# A Helical Minibinder Against an IclR-Type Helix-Turn-Helix Protein

The starting design was an 81-residue helical minibinder that laid its fourth helix across the target, an HTH iclR-type domain-containing protein from Burkholderiaceae. All structures and outcomes described here were model predictions, not experimental results.

Target sequence: MHTAVAQTSIRNYQRMKTTGELGRVQQEIMDVIGAFPHDYSLQEIAQASGLAINTVSGRVNELRAKGQLEQGPSRPCKVTGRTIRPVRRPSPQRSLF

Starting design: MSEEERAGWQAFLFGGEGEEARKYMKKFLSMSASELAELFKDDPELLRVGLQTFEMALEEDPDNEIAQKAAAKLREVIALM

In silico complex, binder last:
């Protein structure tokens, strides 16, 4: 979890931008990722979406702060071969209770 | 700073795309670390979130020149605060 200060800043930014282009790009990323357990590195999201990696990083930070994405186990990136921590939709095991 | 100016800085620092983010990226990279430290003296968390954004990108794309320059300057500015 990020610091309380960093989380508050991300949440405030999202509130200011929720109805515009920010929400559109966030949804585009969520559409790329799909259902648990499919996971994606930032590079893999960038490749699939055509977005710059800096943009992907920012939107993923926002989606993680909202609880819509989580990090999964480390694995090699399919684009670069570099070991990364991919993101995915939250595990449905918690919601089955 | 005004709400519009703050939103522009956030558009760049939080990894936005488009003209607004590019405008503030150019402004950020053209300003000295001392100028930026004074500008953000009451809003240091914006810089910390921005640094996180670029460092996450660098973790996966270490040769990204924009992220390298942004992260380096952000570290420099934060060190003055």
């Amino acid at each position: 979890m990020h610091t309380a200060v960093a989380q508050t800043s991300i949440r405030n930014y999202q509130r200011m931008k929720t109805t515009g282009e920010l929400g559109r790009v966030q949804q585009e990323i969520m559409d790329v990722i799909g259902a648990f357990p499919h996971d994606y590195s930032l590079q893999e999201i960038a490749q699939a979406s055509g977005l710059a990696i800096n943009t992907v990083s920012g939107r993923v930070n926002e989606l993680r702060a909202k609880g819509q994405l989580e990090q999964g186990p480390s694995r090699p990136c399919k684009v670069t071969g570099r070991t990364i921590r991919p993101v995915r939709r939250p595990s449905p095991q918690r919601s089955l209770f | 700073m005004s709400e519009e100016e703050r939103a522009g800085w956030q558009a760049f620092l939080f990894g936005g795309e488009g003209e607004e983010a590019r405008k503030y990226m150019k402004k950020f990279l053209s300003m000295s670390a001392s100028e930026l430290a004074e500008l953000f003296k009451d809003d240091p968390e914006l810089l910390r979130v921005g640094l996180q954004t670029f460092e996450m990108a660098l973790e996966e794309d270490p040769d990204n020149e924009i992220a390298q320059k942004a992260a380096a300057k952000l570290r420099e500015v934060i060190a003055l605060m």

Along binder helix 4, Thr53 met target Ser57, while Phe54 and Ala57 rested against target Asn54. Near the end of that helix, Glu60 hydrogen-bonded to target Ser41 and the backbone of target Leu42 and Gln43. Binder helix 1 leaned on target Tyr13, and the following loop brought Gly15 and Glu17 to target Thr55.

Each variant was compared with the baseline, the best design up to that point. Residues belong to the binder unless identified as the target's.

## Helix 4 and the glycine-rich loop

The Gln52Glu change seemed to do essentially nothing to predicted binding. Gln52 had lain against target His2 and hydrogen-bonded to it, whereas glutamate only grazed target Asn61. The contact with the target's amino terminus therefore appeared dispensable. The starting design remained the baseline.

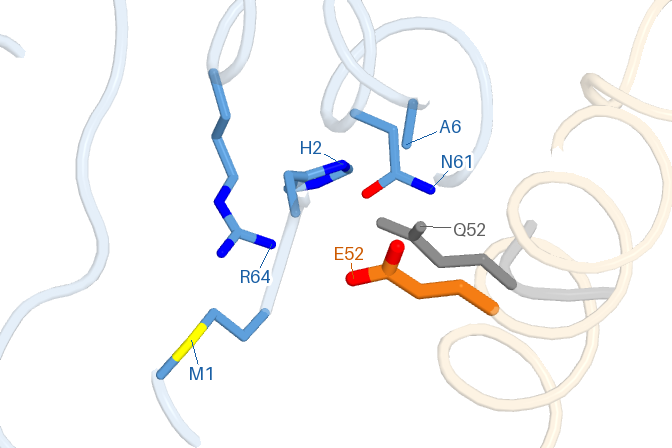
Gln52Glu near target His2, Asn61 and Arg64, with the old side chain in gray, the new one in orange and target residues in blue. Dashes in these pictures mark polar contacts in a single prediction; the description keeps to bonds found in a majority of the models.

Where Gly15Tyr and Glu45Gln were made, predicted affinity fell sharply, and neither was kept. The backbone of Gly15 had hydrogen-bonded to target Thr55 and Arg59, and Glu45 had rested on target Val5 and Ser9. The variant could not be placed reliably. Glycine lets a backbone approach a surface closely, so an aromatic ring may have obstructed the loop, although the two substitutions were not separated.

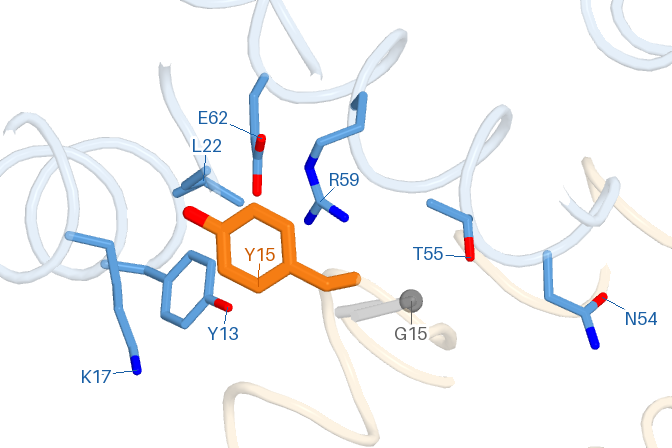
Gly15Tyr overlaid on the earlier pose, with target Tyr13, Thr55 and Arg59.

Given Glu17Asn, Gln52His, Met56Gln and Asn64Thr, modelled binding dropped steeply, and the baseline stood. Glu17 had hydrogen-bonded to target Thr55 and the backbone of target Ala52, and Gln52 to target His2. Met56 had lain against target Leu42 and Asn61, while Asn64 only brushed the target. No trustworthy arrangement emerged for the variant. A shorter reach at position 17 or greater polarity at position 56 could have contributed.

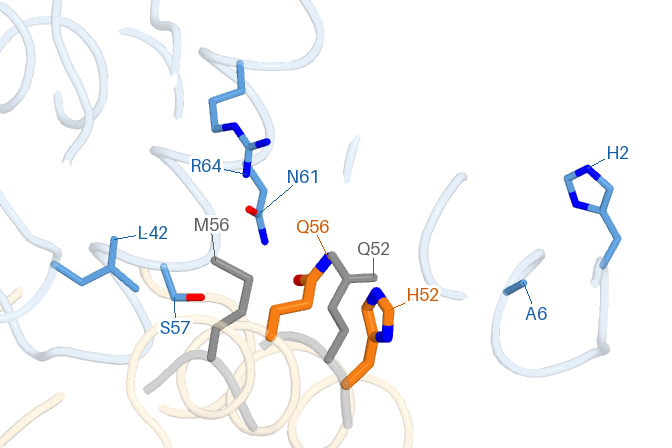
Met56Gln and Gln52His, with target His2, Leu42, Ser57 and Asn61.

The combination of Gln10Val, Gly15Ala, Glu45Gln and Glu60Arg seemed to hurt predicted binding badly and was discarded. It altered residues facing target Tyr13, Thr55, Ser9 and Leu42, respectively, and left the binder's position uncertain. Glu60Arg was one plausible cause: a carboxylate can accept hydrogen bonds from backbone NH groups, such as those of target Leu42 and Gln43, whereas arginine's side chain is a donor. However, Gly15 and Glu45 had also been replaced again.

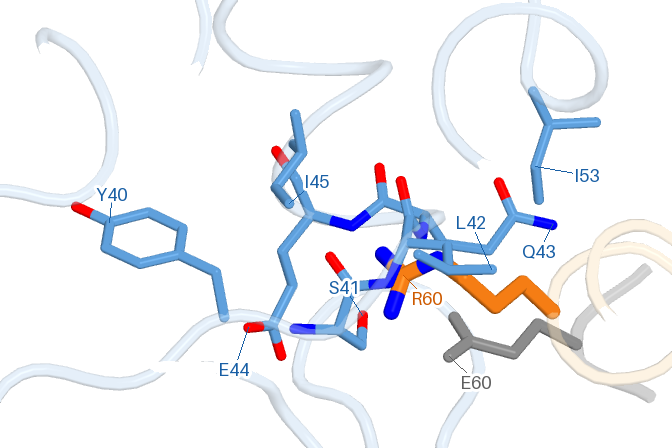
Glu60Arg overlaid on the earlier pose, with target Ser41, Leu42 and Gln43.

## Helix 1 and the end of helix 4

Where Trp9Phe and Phe14Leu were made, predicted affinity climbed, and both entered the baseline. Position 9 had no persistent contact with the target before or after. Leu14 kept the hydrogen bond from its backbone to target Arg59 but gave up the packing of Phe14 against target Tyr13. These contacts did not explain the gain; the smaller side chains may have let helix 1 settle more comfortably.

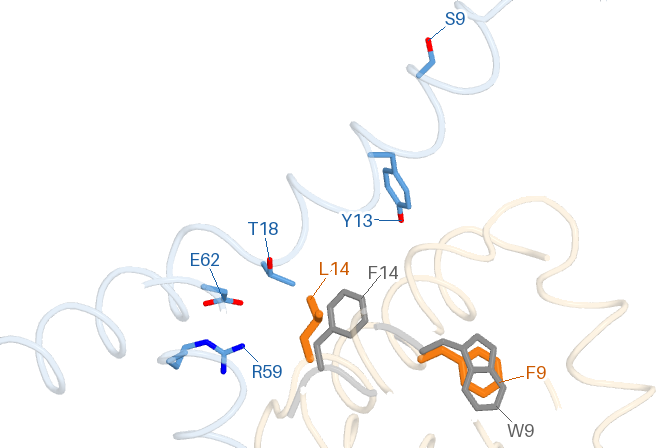
Phe14Leu and Trp9Phe, with target Tyr13 and Arg59.

Computed binding to the target, given Glu60Tyr alone, dropped greatly, so glutamate was retained. Glu60 had nestled among target Ser41, Leu42 and Ile84 while hydrogen-bonding to the backbone of target Leu42 and Gln43. With tyrosine, the binder found no dependable seat. This variant isolated position 60 and suggested that a bulky, neutral phenol could not stand in for a carboxylate against that stretch of backbone.

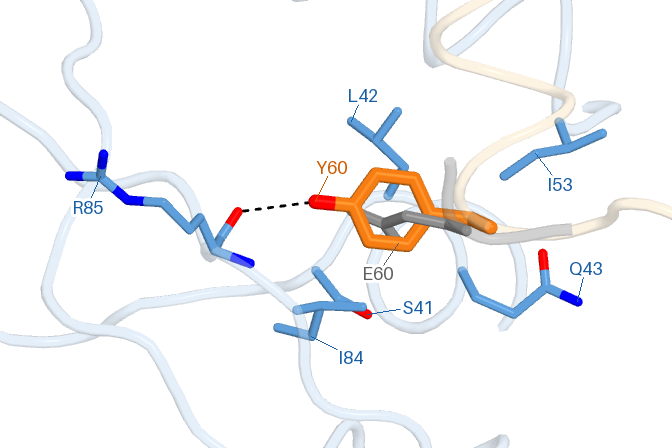
Glu60Tyr, with target Ser41, Leu42, Gln43 and Ile84.

The Arg6Ala change seemed to make little difference to predicted affinity and was not carried forward. Arg6 had only skimmed target Tyr13, and alanine made no lasting contact. A long, charged side chain could apparently be spared at this edge of the interface.

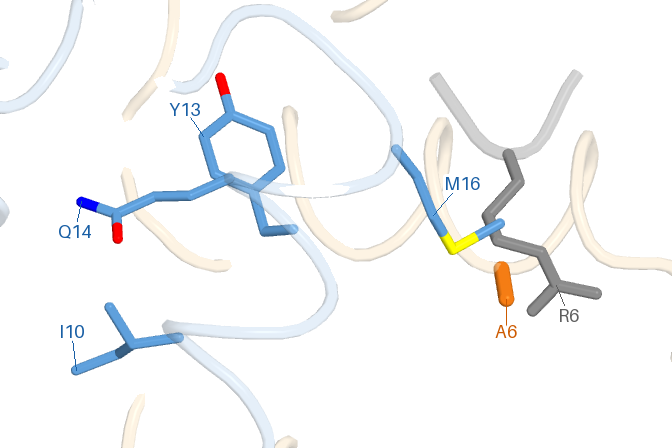
Arg6Ala, with target Ile10, Tyr13 and Met16.

## Around target Asn54 and Thr55

Where Asn64Glu was made, modelled affinity climbed markedly, and the variant became the baseline. Asn64, in the loop after helix 4, had scarcely reached target Ile53 and Asn54. Glu64 formed a hydrogen bond to target Asn54, and Ala57 gained contact with target Ile53. Glutamate is one methylene longer than asparagine, and in this setting the extra reach probably brought an acceptor within range of the target's amide.

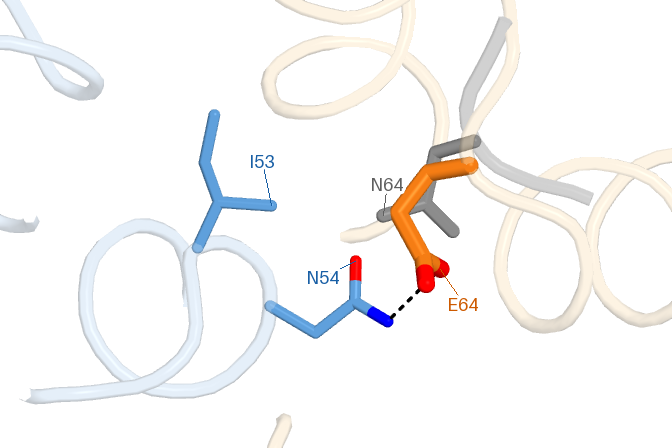
Asn64Glu, with target Ile53 and Asn54.

Given Arg6Phe and Glu17Phe, predicted binding dropped far below the baseline, and the pair was rejected. Arg6 had made no stable contact, but Glu17 had lain against target Thr55 and hydrogen-bonded to it. The variant had no well-defined placement. Phenylalanine's side chain cannot form that bond, which made position 17 a reasonable suspect, although tolerance of alanine at position 6 did not guarantee room for a ring.

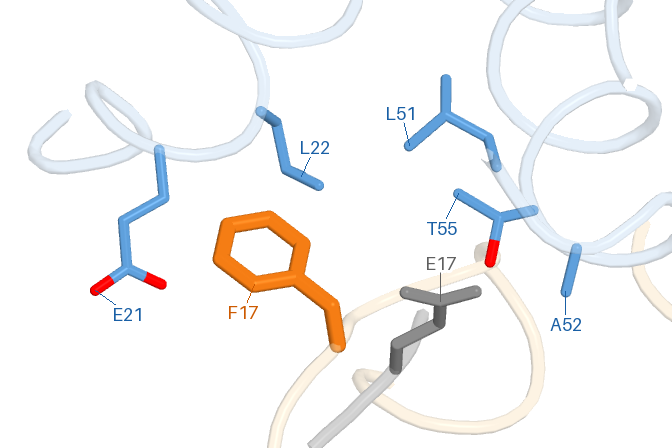
Glu17Phe overlaid on the earlier pose, with target Leu51, Ala52 and Thr55.

The Ala67Ser change seemed to hurt computed binding severely, and alanine stayed. Either residue, on helix 5, made only glancing contact with target Asn54. The losses lay elsewhere, in the hydrogen bonds from Glu17 to target Thr55, from the Glu60 backbone to target Gln43, and from Glu64 to target Asn54. An added hydroxyl may have disturbed local packing enough to misalign these polar groups.

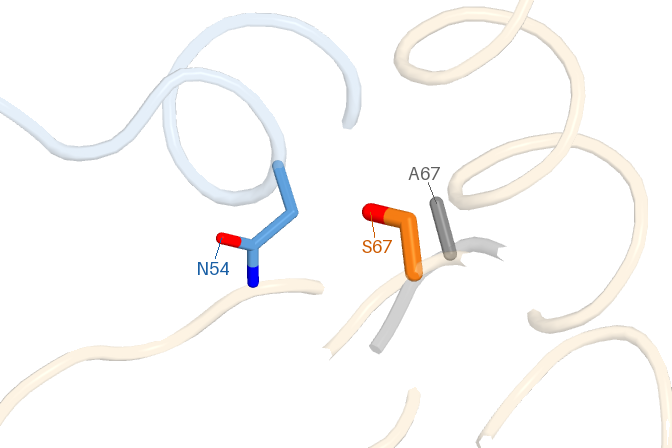
Ala67Ser, with target Asn54.

Where Met1Tyr, Asp43Leu, Glu60Asn and Ala67Thr were made, expected affinity fell heavily, leaving the baseline unchanged. Met1 and Asp43 had occupied loops without sustained target contact, and the variant gave no credible complex to inspect. Asparagine may have been too short to reproduce the bonds from Glu60 to target Ser41, Leu42 and Gln43, and threonine again put a hydroxyl at position 67. The individual effects could not be separated.

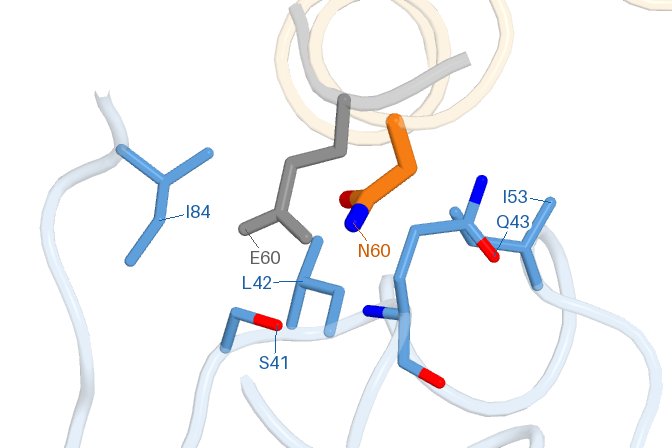
Glu60Asn overlaid on the earlier pose, with target Ser41, Leu42 and Gln43.

## The middle of helix 4 and its surroundings

Predicted binding, given Ala57Trp, dropped sharply, and the substitution was not adopted. Tryptophan touched target Ile53 and Asn54, as alanine had, but the binder shifted. Gly16, Thr53 and Met56 gained contacts with target Asn54, Gly58 and Val60, respectively. Meanwhile, Phe54 and Glu64 lost their hold on target Asn54, and the Glu60 backbone lost its bond to target Gln43. The large indole probably acted as a wedge, and the new contacts did not compensate.

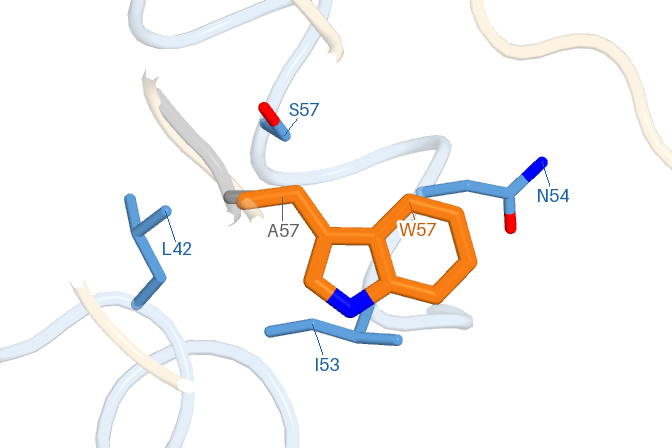
Ala57Trp, with the earlier binder overlaid on the variant's pose beside target Ile53, Asn54 and Ser57.

Together, Glu17Gly and Thr53Asn seemed to hurt modelled binding greatly and were set aside. Gly17 hardly reached target Thr55. Asn53 kept its backbone hydrogen bond to target Ser57 but leaned on target Gly58 instead. The binder moved, bringing Met56 against target Ser57, while Ala57 and Glu64 lost their contacts with target Asn54 and the Glu60 backbone lost its bond to target Gln43. Either substitution could have started the displacement.

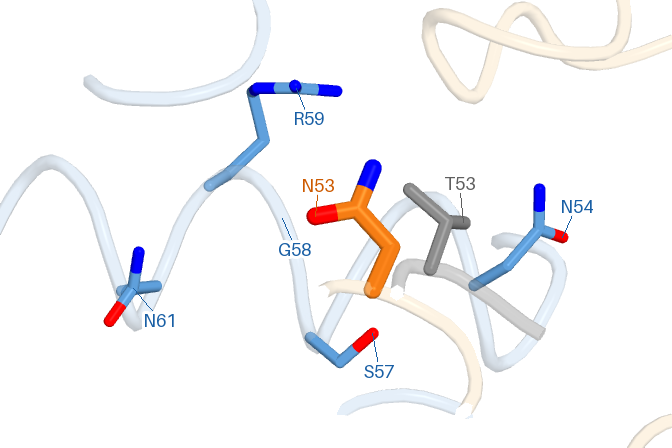
Thr53Asn, with target Asn54, Ser57 and Gly58.

Where Gly18Asp, Phe54Tyr, Glu64Asn and Val77Ile were made, predicted affinity climbed, and all four passed into the baseline. Positions 18 and 77 made no consistent target contact, and Tyr54 rested on target Asn54 as phenylalanine had. Glu17 left target Thr55 to hydrogen-bond with target Asn54, Gly15 gained a backbone-to-backbone bond with target Thr55, and Thr53 reached target Gly58, while Met56 parted from target Leu42.

The restored Asn64 now hydrogen-bonded to target Asn54, suggesting that the earlier benefit of glutamate had come from making this bond and did not require a negative charge. No single substitution could be credited with the further gain.

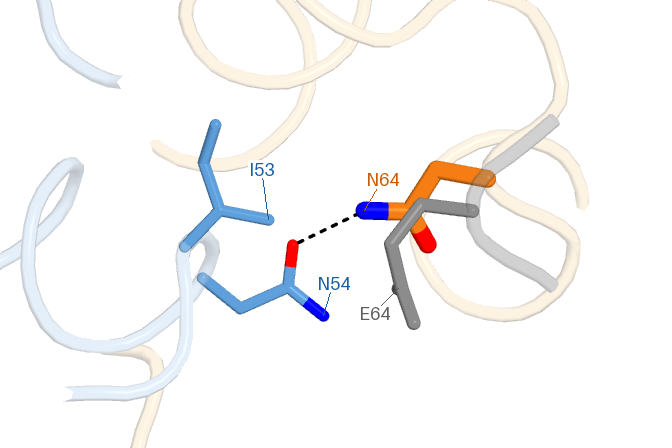
Glu64Asn, with target Ile53 and Asn54.

Given Leu14Tyr, computed binding dropped, and leucine was kept. Both residues lay against target Tyr13, a contact Leu14 had by then acquired, and both hydrogen-bonded through the backbone to target Arg59. Elsewhere, Thr53 lost its contact with target Gly58. The ring may have subtly altered the seating of helix 4, a reading consistent with the earlier gain when Phe14 was replaced alongside Trp9.

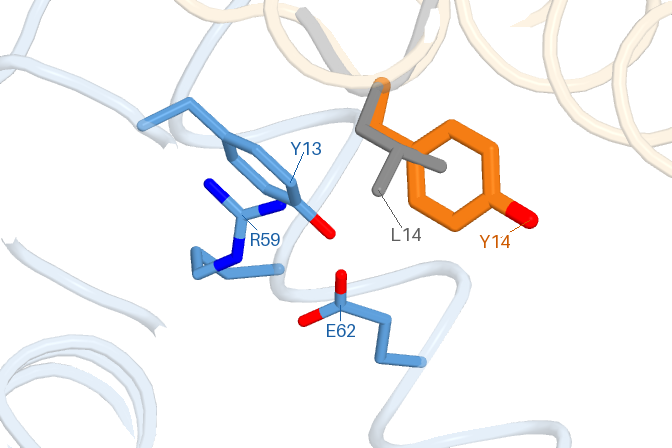
Leu14Tyr, with the earlier binder overlaid on the variant's pose beside target Tyr13, Arg59 and Glu62.

The Pro62Val and Asn64Glu changes seemed to hurt predicted affinity severely, and the baseline held. The binder adopted a different pose: whereas Pro62 had rested on target Arg82, Val62 met target Ile53 and Ser57, and position 64 lost its hydrogen bond to target Asn54. Because Glu64 had been favorable earlier, loss of proline's restraint on the loop was the likelier cause, though glutamate was not tested alone in this background.

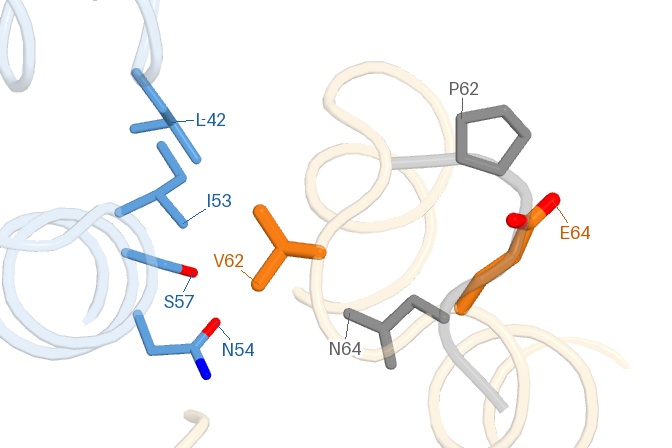
Pro62Val and Asn64Glu, with the earlier binder overlaid on the variant's pose beside target Ile53, Asn54 and Ser57.

## The interface as a whole

The best design carried Trp9Phe, Phe14Leu, Gly18Asp, Phe54Tyr and Val77Ile, with position 64 returned to asparagine. Its interface was modelled with confidence, and it was predicted to bind far better than the starting design.

Final design: MSEEERAGFQAFLLGGEDEEARKYMKKFLSMSASELAELFKDDPELLRVGLQTYEMALEEDPDNEIAQKAAAKLREIIALM

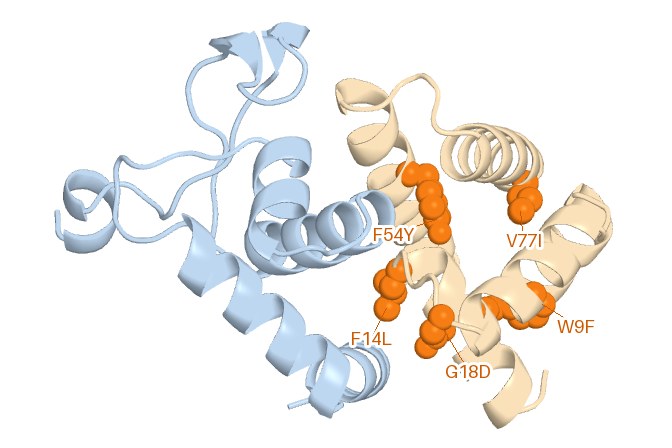
The final complex, with the target in pale blue, the binder in pale orange and side chains that differ from the start as orange spheres.

The predictions favored a binder whose helix 4 lay close to the target, with glutamate at position 60 facing target Ser41 and the backbone of target Leu42 and Gln43. They also favored a small residue at position 57 and a side chain at position 64 able to hydrogen-bond to target Asn54, whether glutamate or asparagine, depending on the surrounding sequence. Thr53 against target Ser57 and Gly58, an aromatic ring at position 54 and Met56 beside target Val60 and Asn61 completed this face, although none was varied alone. Gln52 bonded to target Asn61 in the final model, and Glu59, never varied, formed a salt bridge with target Arg85.

Around that core, the predictions preferred leucine to tyrosine at position 14 and alanine to serine at position 67. Evidence from combined substitutions also supported keeping Gly15 and Glu17 near target Asn54 and Thr55, and Pro62 against target Arg82. The changes to avoid were replacing Glu60, putting a bulky side chain at position 57, adding a hydroxyl at position 67, and gaining new packing at the expense of the hydrogen bonds to target Gln43 and Asn54.